# Side-chain changes in a minibinder against a TerB family protein

The binder covered a mostly helical surface on a TerB family tellurite resistance protein from Cyanophyceae. Aromatic and aliphatic side chains formed the middle of this patch, charged and polar residues lined its edges, and a short loop offered exposed backbone at one end.

Target sequence: MVAQASKDTQELTAFVDKLISARNISRLQYQQLSAVVLADGNVDENERLQINRLFDAIREGIVRVSD

Starting design, 88 residues: SKEFLKLLALDLLAVGKKLVKKLGGTQDNKIKTMVELSKKFAKDVSPEAEKTLNEMYDFVEKGKNLSKKERVKRLVDFIDRVEKILNQ

Predicted complex (target, then binder):
């Protein structure tokens, strides 16, 4: 059992909030975040919500992906 | 720009291909999430890529009767097709 999954979920939410507030994510951060979200284990509901929220913001131009 | 969205989709597909191979074509939730996210970027770039990703999504549900080896091959083939479409 991994109690850390709940803590990691809260850390993801805070990370996504920070990126949206900054209106910027580096391409490296995008690649790393994608790998972490899709890594082993089940994608829980909050992880799905946060990554979708970030990706929608990128698609809509609210968050810029920088090199 | 649509060119940048293409690059983001390609980055995600590369991660997804590794995921499919690692999981042996199982863990439908992860595979479906990867396809869903890829479609967010592909839908404004290429209708052909979006169509292929829709077929891939449908296959995740309907291909459960195939062996793990065959599922991996089919899923990787879908990803390769989308990558080819996006690069050409």
């Amino acid at each position: 059992m991994v109690a850390q999954a709940s803590k990691d979920t809260q850390e993801l939410t805070a990370f996504v909030d920070k990126l949206i507030s900054a209106r910027n994510i580096s391409r490296l951060q995008y690649q790393q975040l994608s790998a972490v979200v899709l890594a082993d284990g089940n994608v829980d509901e909050n992880e799905r919500l946060q990554i979708n929220r970030l990706f929608d913001a990128i698609r809509e131009g609210i968050v810029r992906v920088s090199d | 720009s649509k060119e940048f969205l293409k690059l983001l989709a390609l980055d995600l597909l590369a991660v997804g291909k590794k995921l499919v191979k690692k999981l042996g074509g199982t863990q439908d939730n992860k595979i479906k999430t990867m396809v869903e996210l890829s479609k967010k970027f592909a839908k404004d770039v290429s209708p052909e890529a979006e169509k292929t990703l829709n077929e891939m999504y449908d296959f995740v549900e309907k291909g459960k009767n195939l062996s793990k080896k065959e599922r991996v091959k089919r899923l990787v083939d879908f990803i390769d097709r989308v990558e080819k479409i996006l690069n050409q």

The binder met this surface mainly through its first two helices. All structures and binding outcomes described here were predicted by computation, and none was measured in an assay. Each round was compared with the parent, meaning the best design up to that point, and mutations were carried forward only when they improved on it.

## Round 1: Gln27→Ser/Lys30→Asp

With Gln27→Ser/Lys30→Asp, predicted affinity fell. The binder's loop residue Gln27 had only grazed target Gly41, while Lys30, in helix 2, had lain along the target loop and hydrogen-bonded to the backbone of Val37, Ala39 and Gly41. The variant could not be placed reliably. Aspartate may be a poor partner for backbone carbonyls, but the two mutations were not tested separately.

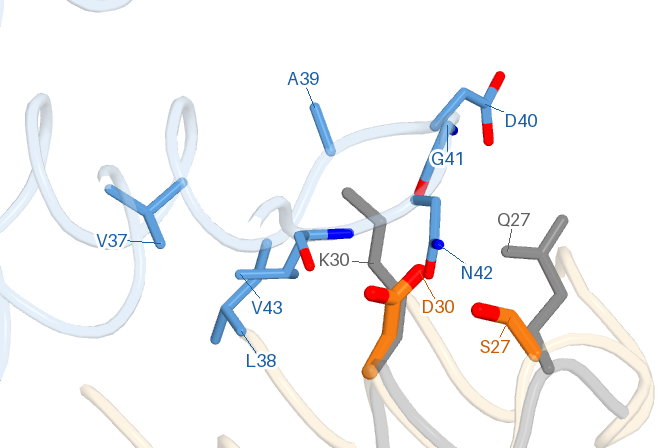
Gln27→Ser/Lys30→Asp is overlaid on the parent's pose beside target Val37 to Val43, with old side chains gray, new ones orange and target residues blue. Only one of the repeated predictions is pictured each time, with dashes for its possible hydrogen bonds; the text counts only contacts that most of the models share.

## Round 2: Asp11→Gln

Asp11→Gln was predicted to weaken binding. From helix 1, Asp11 had formed a salt bridge with target Arg27, hydrogen-bonded to Gln31 and rested against Tyr30. No dependable pose emerged for the variant. Glutamine can still form hydrogen bonds but carries no charge, so losing the salt bridge was a plausible cost.

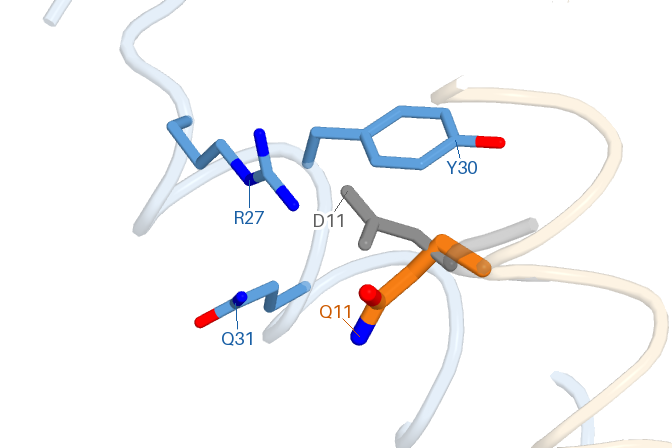
Asp11→Gln is shown with target Arg27, Tyr30 and Gln31.

## Round 3: Lys40→Phe

Predicted affinity was lower after Lys40→Phe. This helix 2 lysine had made a hydrogen bond to target Asn52, a salt bridge with Asp56 and a backbone hydrogen bond with Arg59. The variant's contacts were uncertain, but a phenyl ring cannot supply lysine's polar side-chain interactions, which this particular parent may have needed.

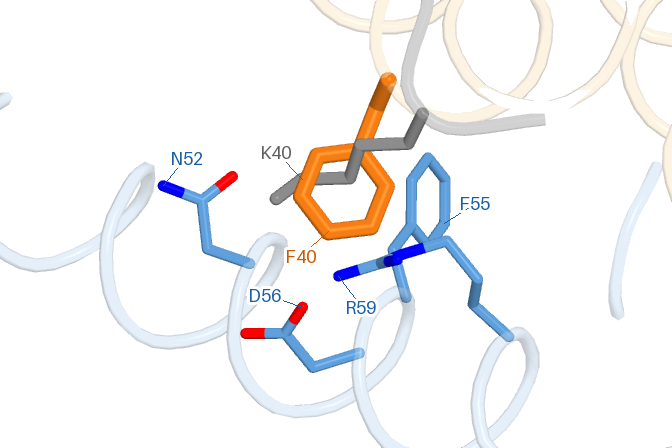
Lys40→Phe appears beside target Asn52, Phe55, Asp56 and Arg59.

## Round 4: Asp11→Tyr

The Asp11→Tyr variant was expected to be a weaker binder. It replaced the compact helix 1 partner of target Arg27 and Gln31 with a bulky, neutral ring, and its placement on the target was unresolved. Two quite different neutral replacements had now lost ground, suggesting that aspartate's charge, small size or both mattered.

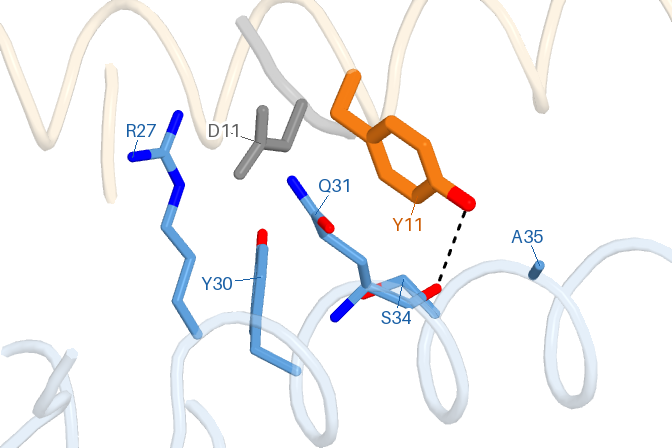
Target Arg27, Tyr30, Gln31, Ser34 and Ala35 are drawn around Asp11→Tyr.

## Round 5: Phe41→Tyr

Predicted affinity decreased with Phe41→Tyr. In the parent, this helix 2 ring sat among target Tyr30, Phe55 and Ile58. Tyrosine adds only a hydroxyl, but burying that group without a hydrogen-bond partner is costly. This explanation remained an inference, since the variant gave no trustworthy arrangement to inspect.

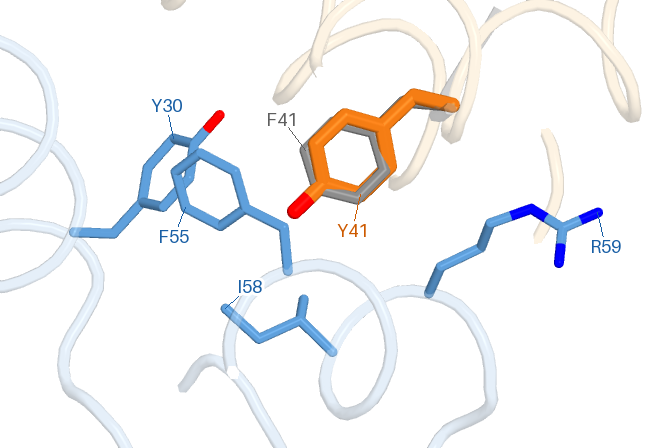
Phe41→Tyr is shown with target Tyr30, Phe55, Ile58 and Arg59.

## Round 6: Leu12→Gly

Leu12→Gly lowered predicted affinity. Leu12 had made only marginal contact with target Tyr30, Ser34, Leu38 and Phe55, and the variant's binding geometry was unclear. Glycine removes hydrophobic bulk and tends to destabilize the middle of a helix, so the loss may have come from poorer support of the binder's helix 1.

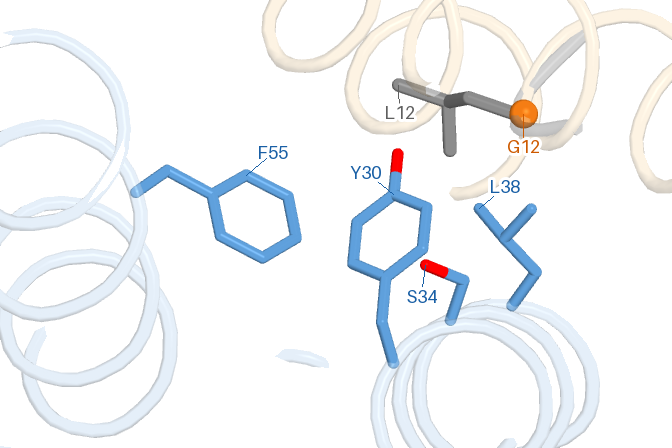
Leu12→Gly appears with target Tyr30, Ser34, Leu38 and Phe55.

## Round 7: Val15→Ala

Val15→Ala left predicted affinity about the same. In helix 1, valine had leaned on target Leu38, which alanine scarcely reached. Binder Thr33 also lost contact with that leucine, while binder Lys40 gained close contact with target Asp56. These shifts may have been minor or offsetting, and the starting design remained the parent.

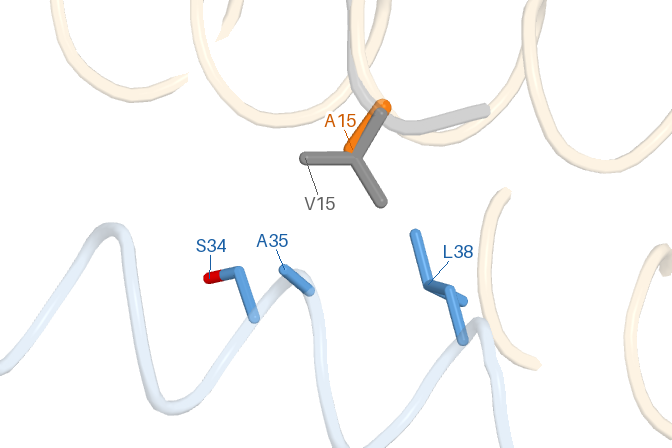
Val15→Ala is drawn beside target Ser34, Ala35 and Leu38.

## Round 8: Lys30→Gly/Lys40→Phe

With Lys30→Gly/Lys40→Phe, predicted affinity rose, and this variant became the parent. Binder Gly30 exchanged lysine's broad contact with the target loop for a backbone-to-backbone hydrogen bond with Gly41, and binder Gln27 settled against the same glycine. Farther along helix 2, Phe40 gave up lysine's polar interactions and lay against target Phe55, Asp56 and Arg59.

Because Lys40→Phe alone had been unfavorable in round 3, the gain appeared to require Gly30, either by itself or in combination. Having no side chain there may have let the two backbones approach closely.

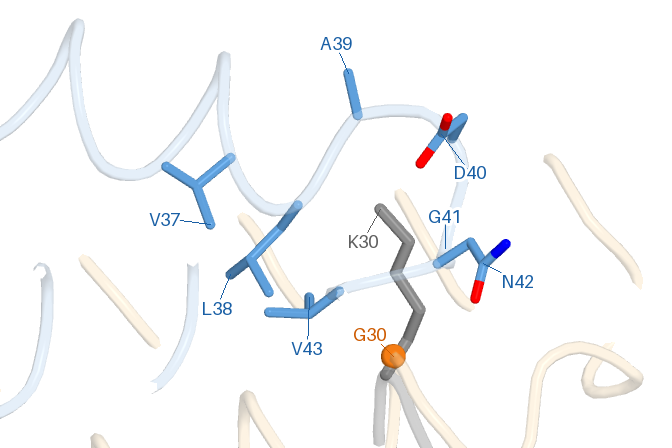
Lys30→Gly is shown alongside the target segment from Val37 to Val43.

## Round 9: Leu23→His

Predicted affinity fell sharply with Leu23→His. Near the end of helix 1, Leu23 had only brushed target Asp40 and Gly41, and the variant could not be positioned with confidence. Such light contacts did not explain so large a loss. Leucine may have helped hold the binder's own structure in shape opposite the target loop.

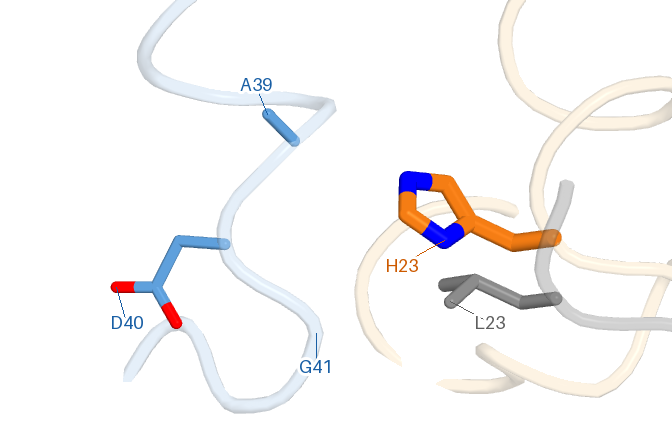
Leu23→His appears near target Ala39, Asp40 and Gly41.

## Round 10: Leu23→Thr

Leu23→Thr was predicted to weaken binding. Again, no reliable model showed what replaced leucine's light contact with the target loop. Threonine is smaller, more polar and less suited to a helix, so the result was consistent with a need for a hydrophobic, helix-friendly residue here.

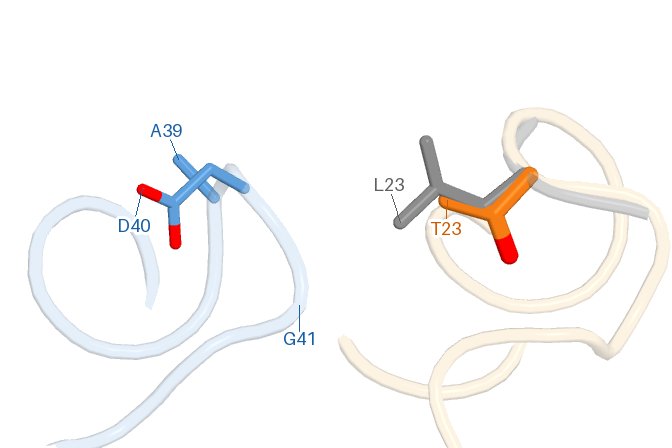
Leu23→Thr is overlaid on the parent's pose near target Ala39, Asp40 and Gly41.

## Round 11: Asp11→Lys/Asn29→Thr

The Asp11→Lys/Asn29→Thr variant was expected to be a much weaker binder. In the parent, Asp11 paired with target Arg27, and Asn29, early in helix 2, hydrogen-bonded to the backbone of target Val43. Lysine could repel the arginine, and threonine might miss the backbone. With the pose uncertain and both mutations made together, their shares of the loss were unknown.

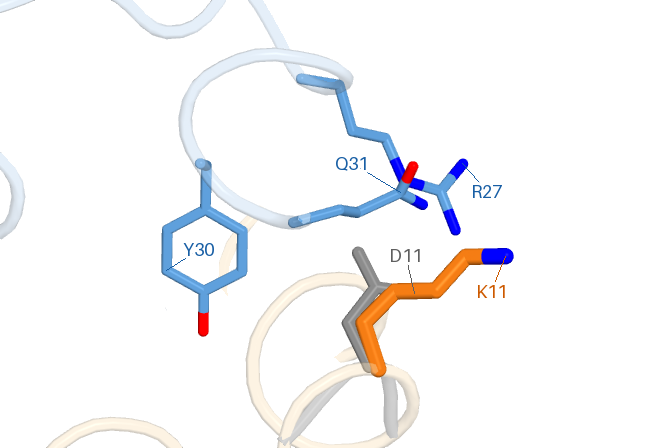
Asp11→Lys is superimposed on the parent's pose with target Arg27, Tyr30 and Gln31.

## Round 12: Asn29→Glu

After Asn29→Glu, predicted affinity was lower. Glutamate formed a salt bridge with target Arg48 in place of asparagine's hydrogen bond to the Val43 backbone. Binder Leu12 gained contact with target Ser34, and binder Leu19 with target Ala35 and Leu38. However, the hydrogen bonds from binder Gly30 to target Gly41 and from binder Asp11 to target Gln31 disappeared, as did binder Val15's contact with target Leu38. The new charge pair seemed to shift the binder at the expense of more useful interactions.

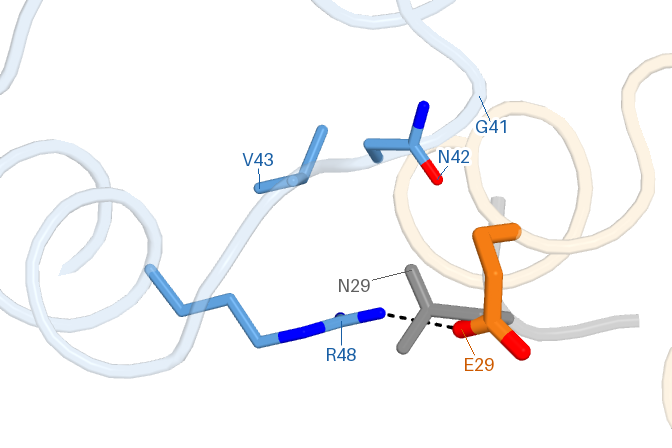
Asn29→Glu is shown with target Gly41, Asn42, Val43 and Arg48.

## Round 13: Leu19→Met

Predicted affinity increased with Leu19→Met, which was carried forward. This helix 1 position touched target Gly41 both before and after the mutation. The new contact arose a turn away, where binder Leu23 now rested on target Asp40. Flexible, unbranched methionine may have allowed the end of the helix to fit more closely against the loop.

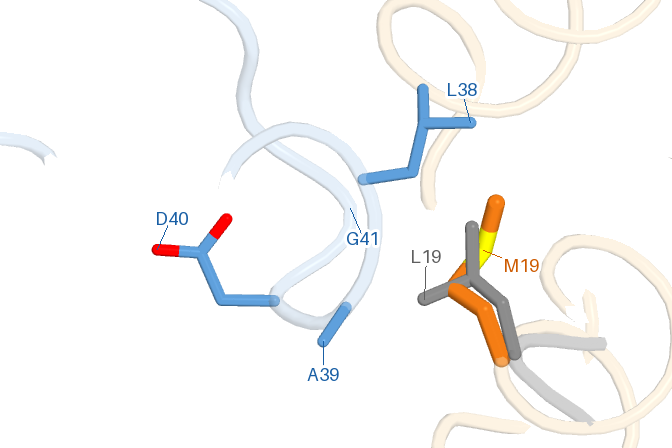
Target Leu38, Ala39, Asp40 and Gly41 are drawn beside Leu19→Met.

## Round 14: Leu23→Ser

Leu23→Ser was predicted to weaken binding greatly. Whereas leucine had met target Asp40, serine made no consistent target contact. Binder Met19 shifted from target Gly41 to Leu38, and farther away, binder Phe4 and Asp11 lost packing against target Arg27 and Gln31, respectively. All three more polar replacements had now fared worse, suggesting that leucine's hydrophobic bulk helped seat helix 1.

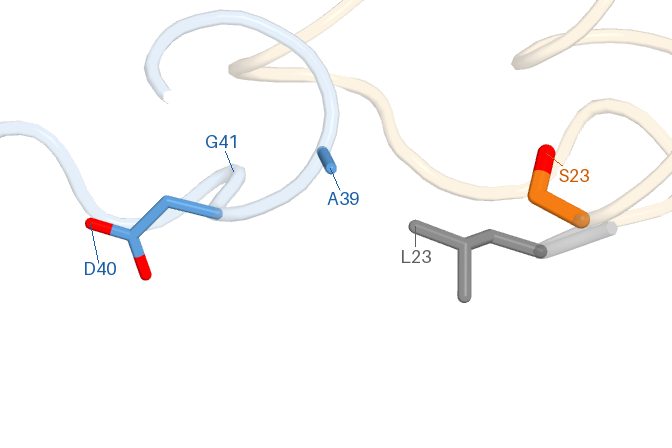
Leu23→Ser is shown near target Ala39, Asp40 and Gly41.

## Round 15: Leu37→Trp

Predicted affinity rose sharply with Leu37→Trp, making this variant the parent. From the middle of helix 2, leucine had contacted target Ile51 and Phe55. Tryptophan kept both, reached target Val37, Leu38 and Val43, and hydrogen-bonded to Asn52. Its large ring apparently filled a hydrophobic hollow while offering its NH to a polar neighbor. Elsewhere, binder Asp44 gained packing against target Arg59, while binder Phe4 and Phe41 lost contact with target Arg27 and Ile58, respectively.

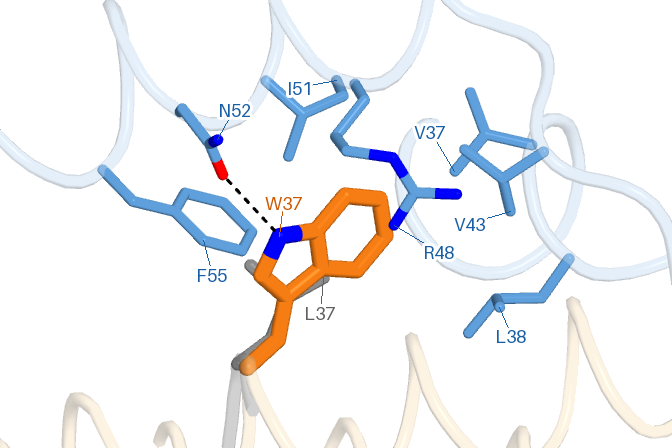
Leu37→Trp appears among target Val37, Leu38, Val43, Arg48, Ile51, Asn52 and Phe55.

## Round 16: Trp37→Val

With Trp37→Val, predicted affinity was far lower. Of tryptophan's target partners, valine retained only Phe55, and binder Leu12 also lost contact with target Tyr30. Together with the leucine comparison, this suggested that smaller aliphatic side chains left the hollow underfilled, besides being unable to hydrogen-bond to target Asn52.

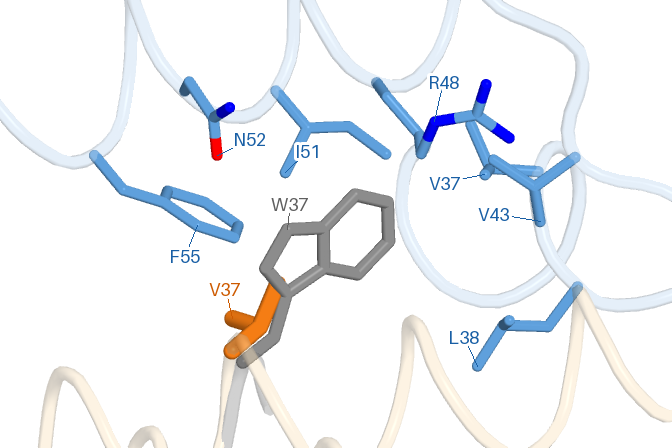
The binder's Trp37→Val is shown with target Val37, Leu38, Val43, Arg48, Ile51, Asn52 and Phe55.

## Round 17: Phe40→Lys

Phe40→Lys left predicted affinity essentially unchanged, so the parent kept Phe40. Lysine traded the ring's packing against target Phe55, Asp56 and Arg59 for contact with Asn52 and a salt bridge with Asp56, preserving the backbone hydrogen bond with Arg59. Binder Leu12 and Phe41 gained contact with target Phe55 and Ile58, respectively, while binder Val15 and Asp44 lost packing against target Ser34 and Arg59.

Polar pairing and aromatic packing thus seemed comparable in this setting, unlike in round 3. This further pointed toward Gly30 as the source of the gain in round 8, although the parent had changed since then.

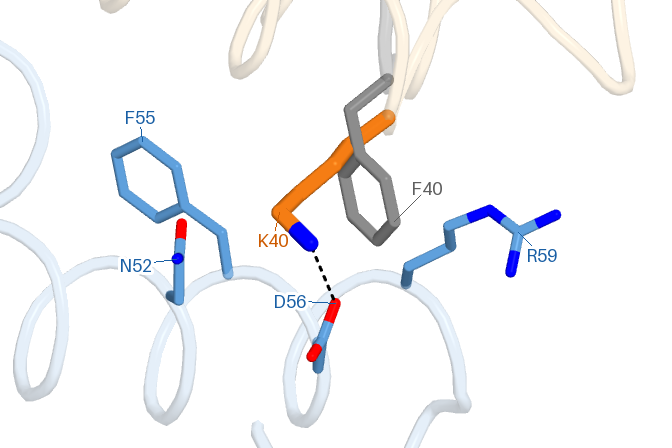
Phe40→Lys is drawn beside target Asn52, Phe55, Asp56 and Arg59.

## The final design

The best design was the round 15 variant, carrying Leu19→Met/Lys30→Gly/Leu37→Trp/Lys40→Phe. It was expected to be a much stronger binder than the starting design, and its interface was modelled with confidence.

Final sequence: SKEFLKLLALDLLAVGKKMVKKLGGTQDNGIKTMVEWSKFFAKDVSPEAEKTLNEMYDFVEKGKNLSKKERVKRLVDFIDRVEKILNQ

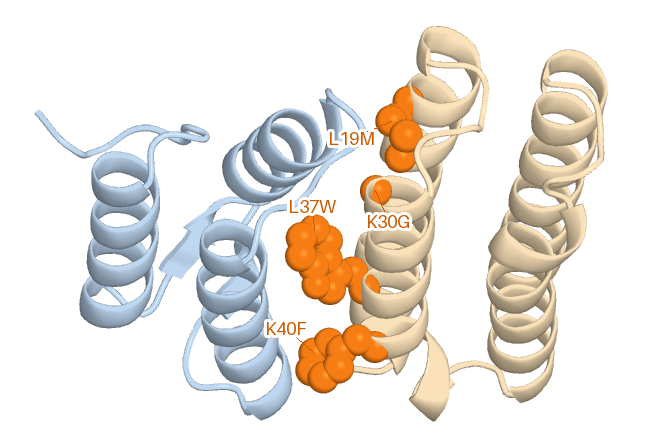
The final complex is shown with the target pale blue, the binder pale orange and side chains that differ from the start as orange spheres.

## What this target wants from a binder

At the center of the interface, the predictions favored tryptophan at binder position 37, spanning the hydrophobic hollow and hydrogen-bonding to target Asn52, with binder Phe41 against target Tyr30 and Phe55. Opposite the loop, they favored Gly30 and Asn29 on the binder for hydrogen bonds to the target backbone, supported by hydrophobic Met19 and Leu23. Along helix 1, they preferred to keep Leu12 and a short, acidic Asp11 facing target Arg27.

Binder position 15 tolerated valine or alanine in the starting design, and position 40 accepted lysine or phenylalanine in the final one. The predictions argued against neutral or positive replacements at binder position 11, glycine at 12, polar residues at 23, smaller aliphatic side chains at 37 and an added hydroxyl at 41. They also disfavored glutamate at 29, where a new salt bridge came with the loss of hydrogen bonds to the target loop.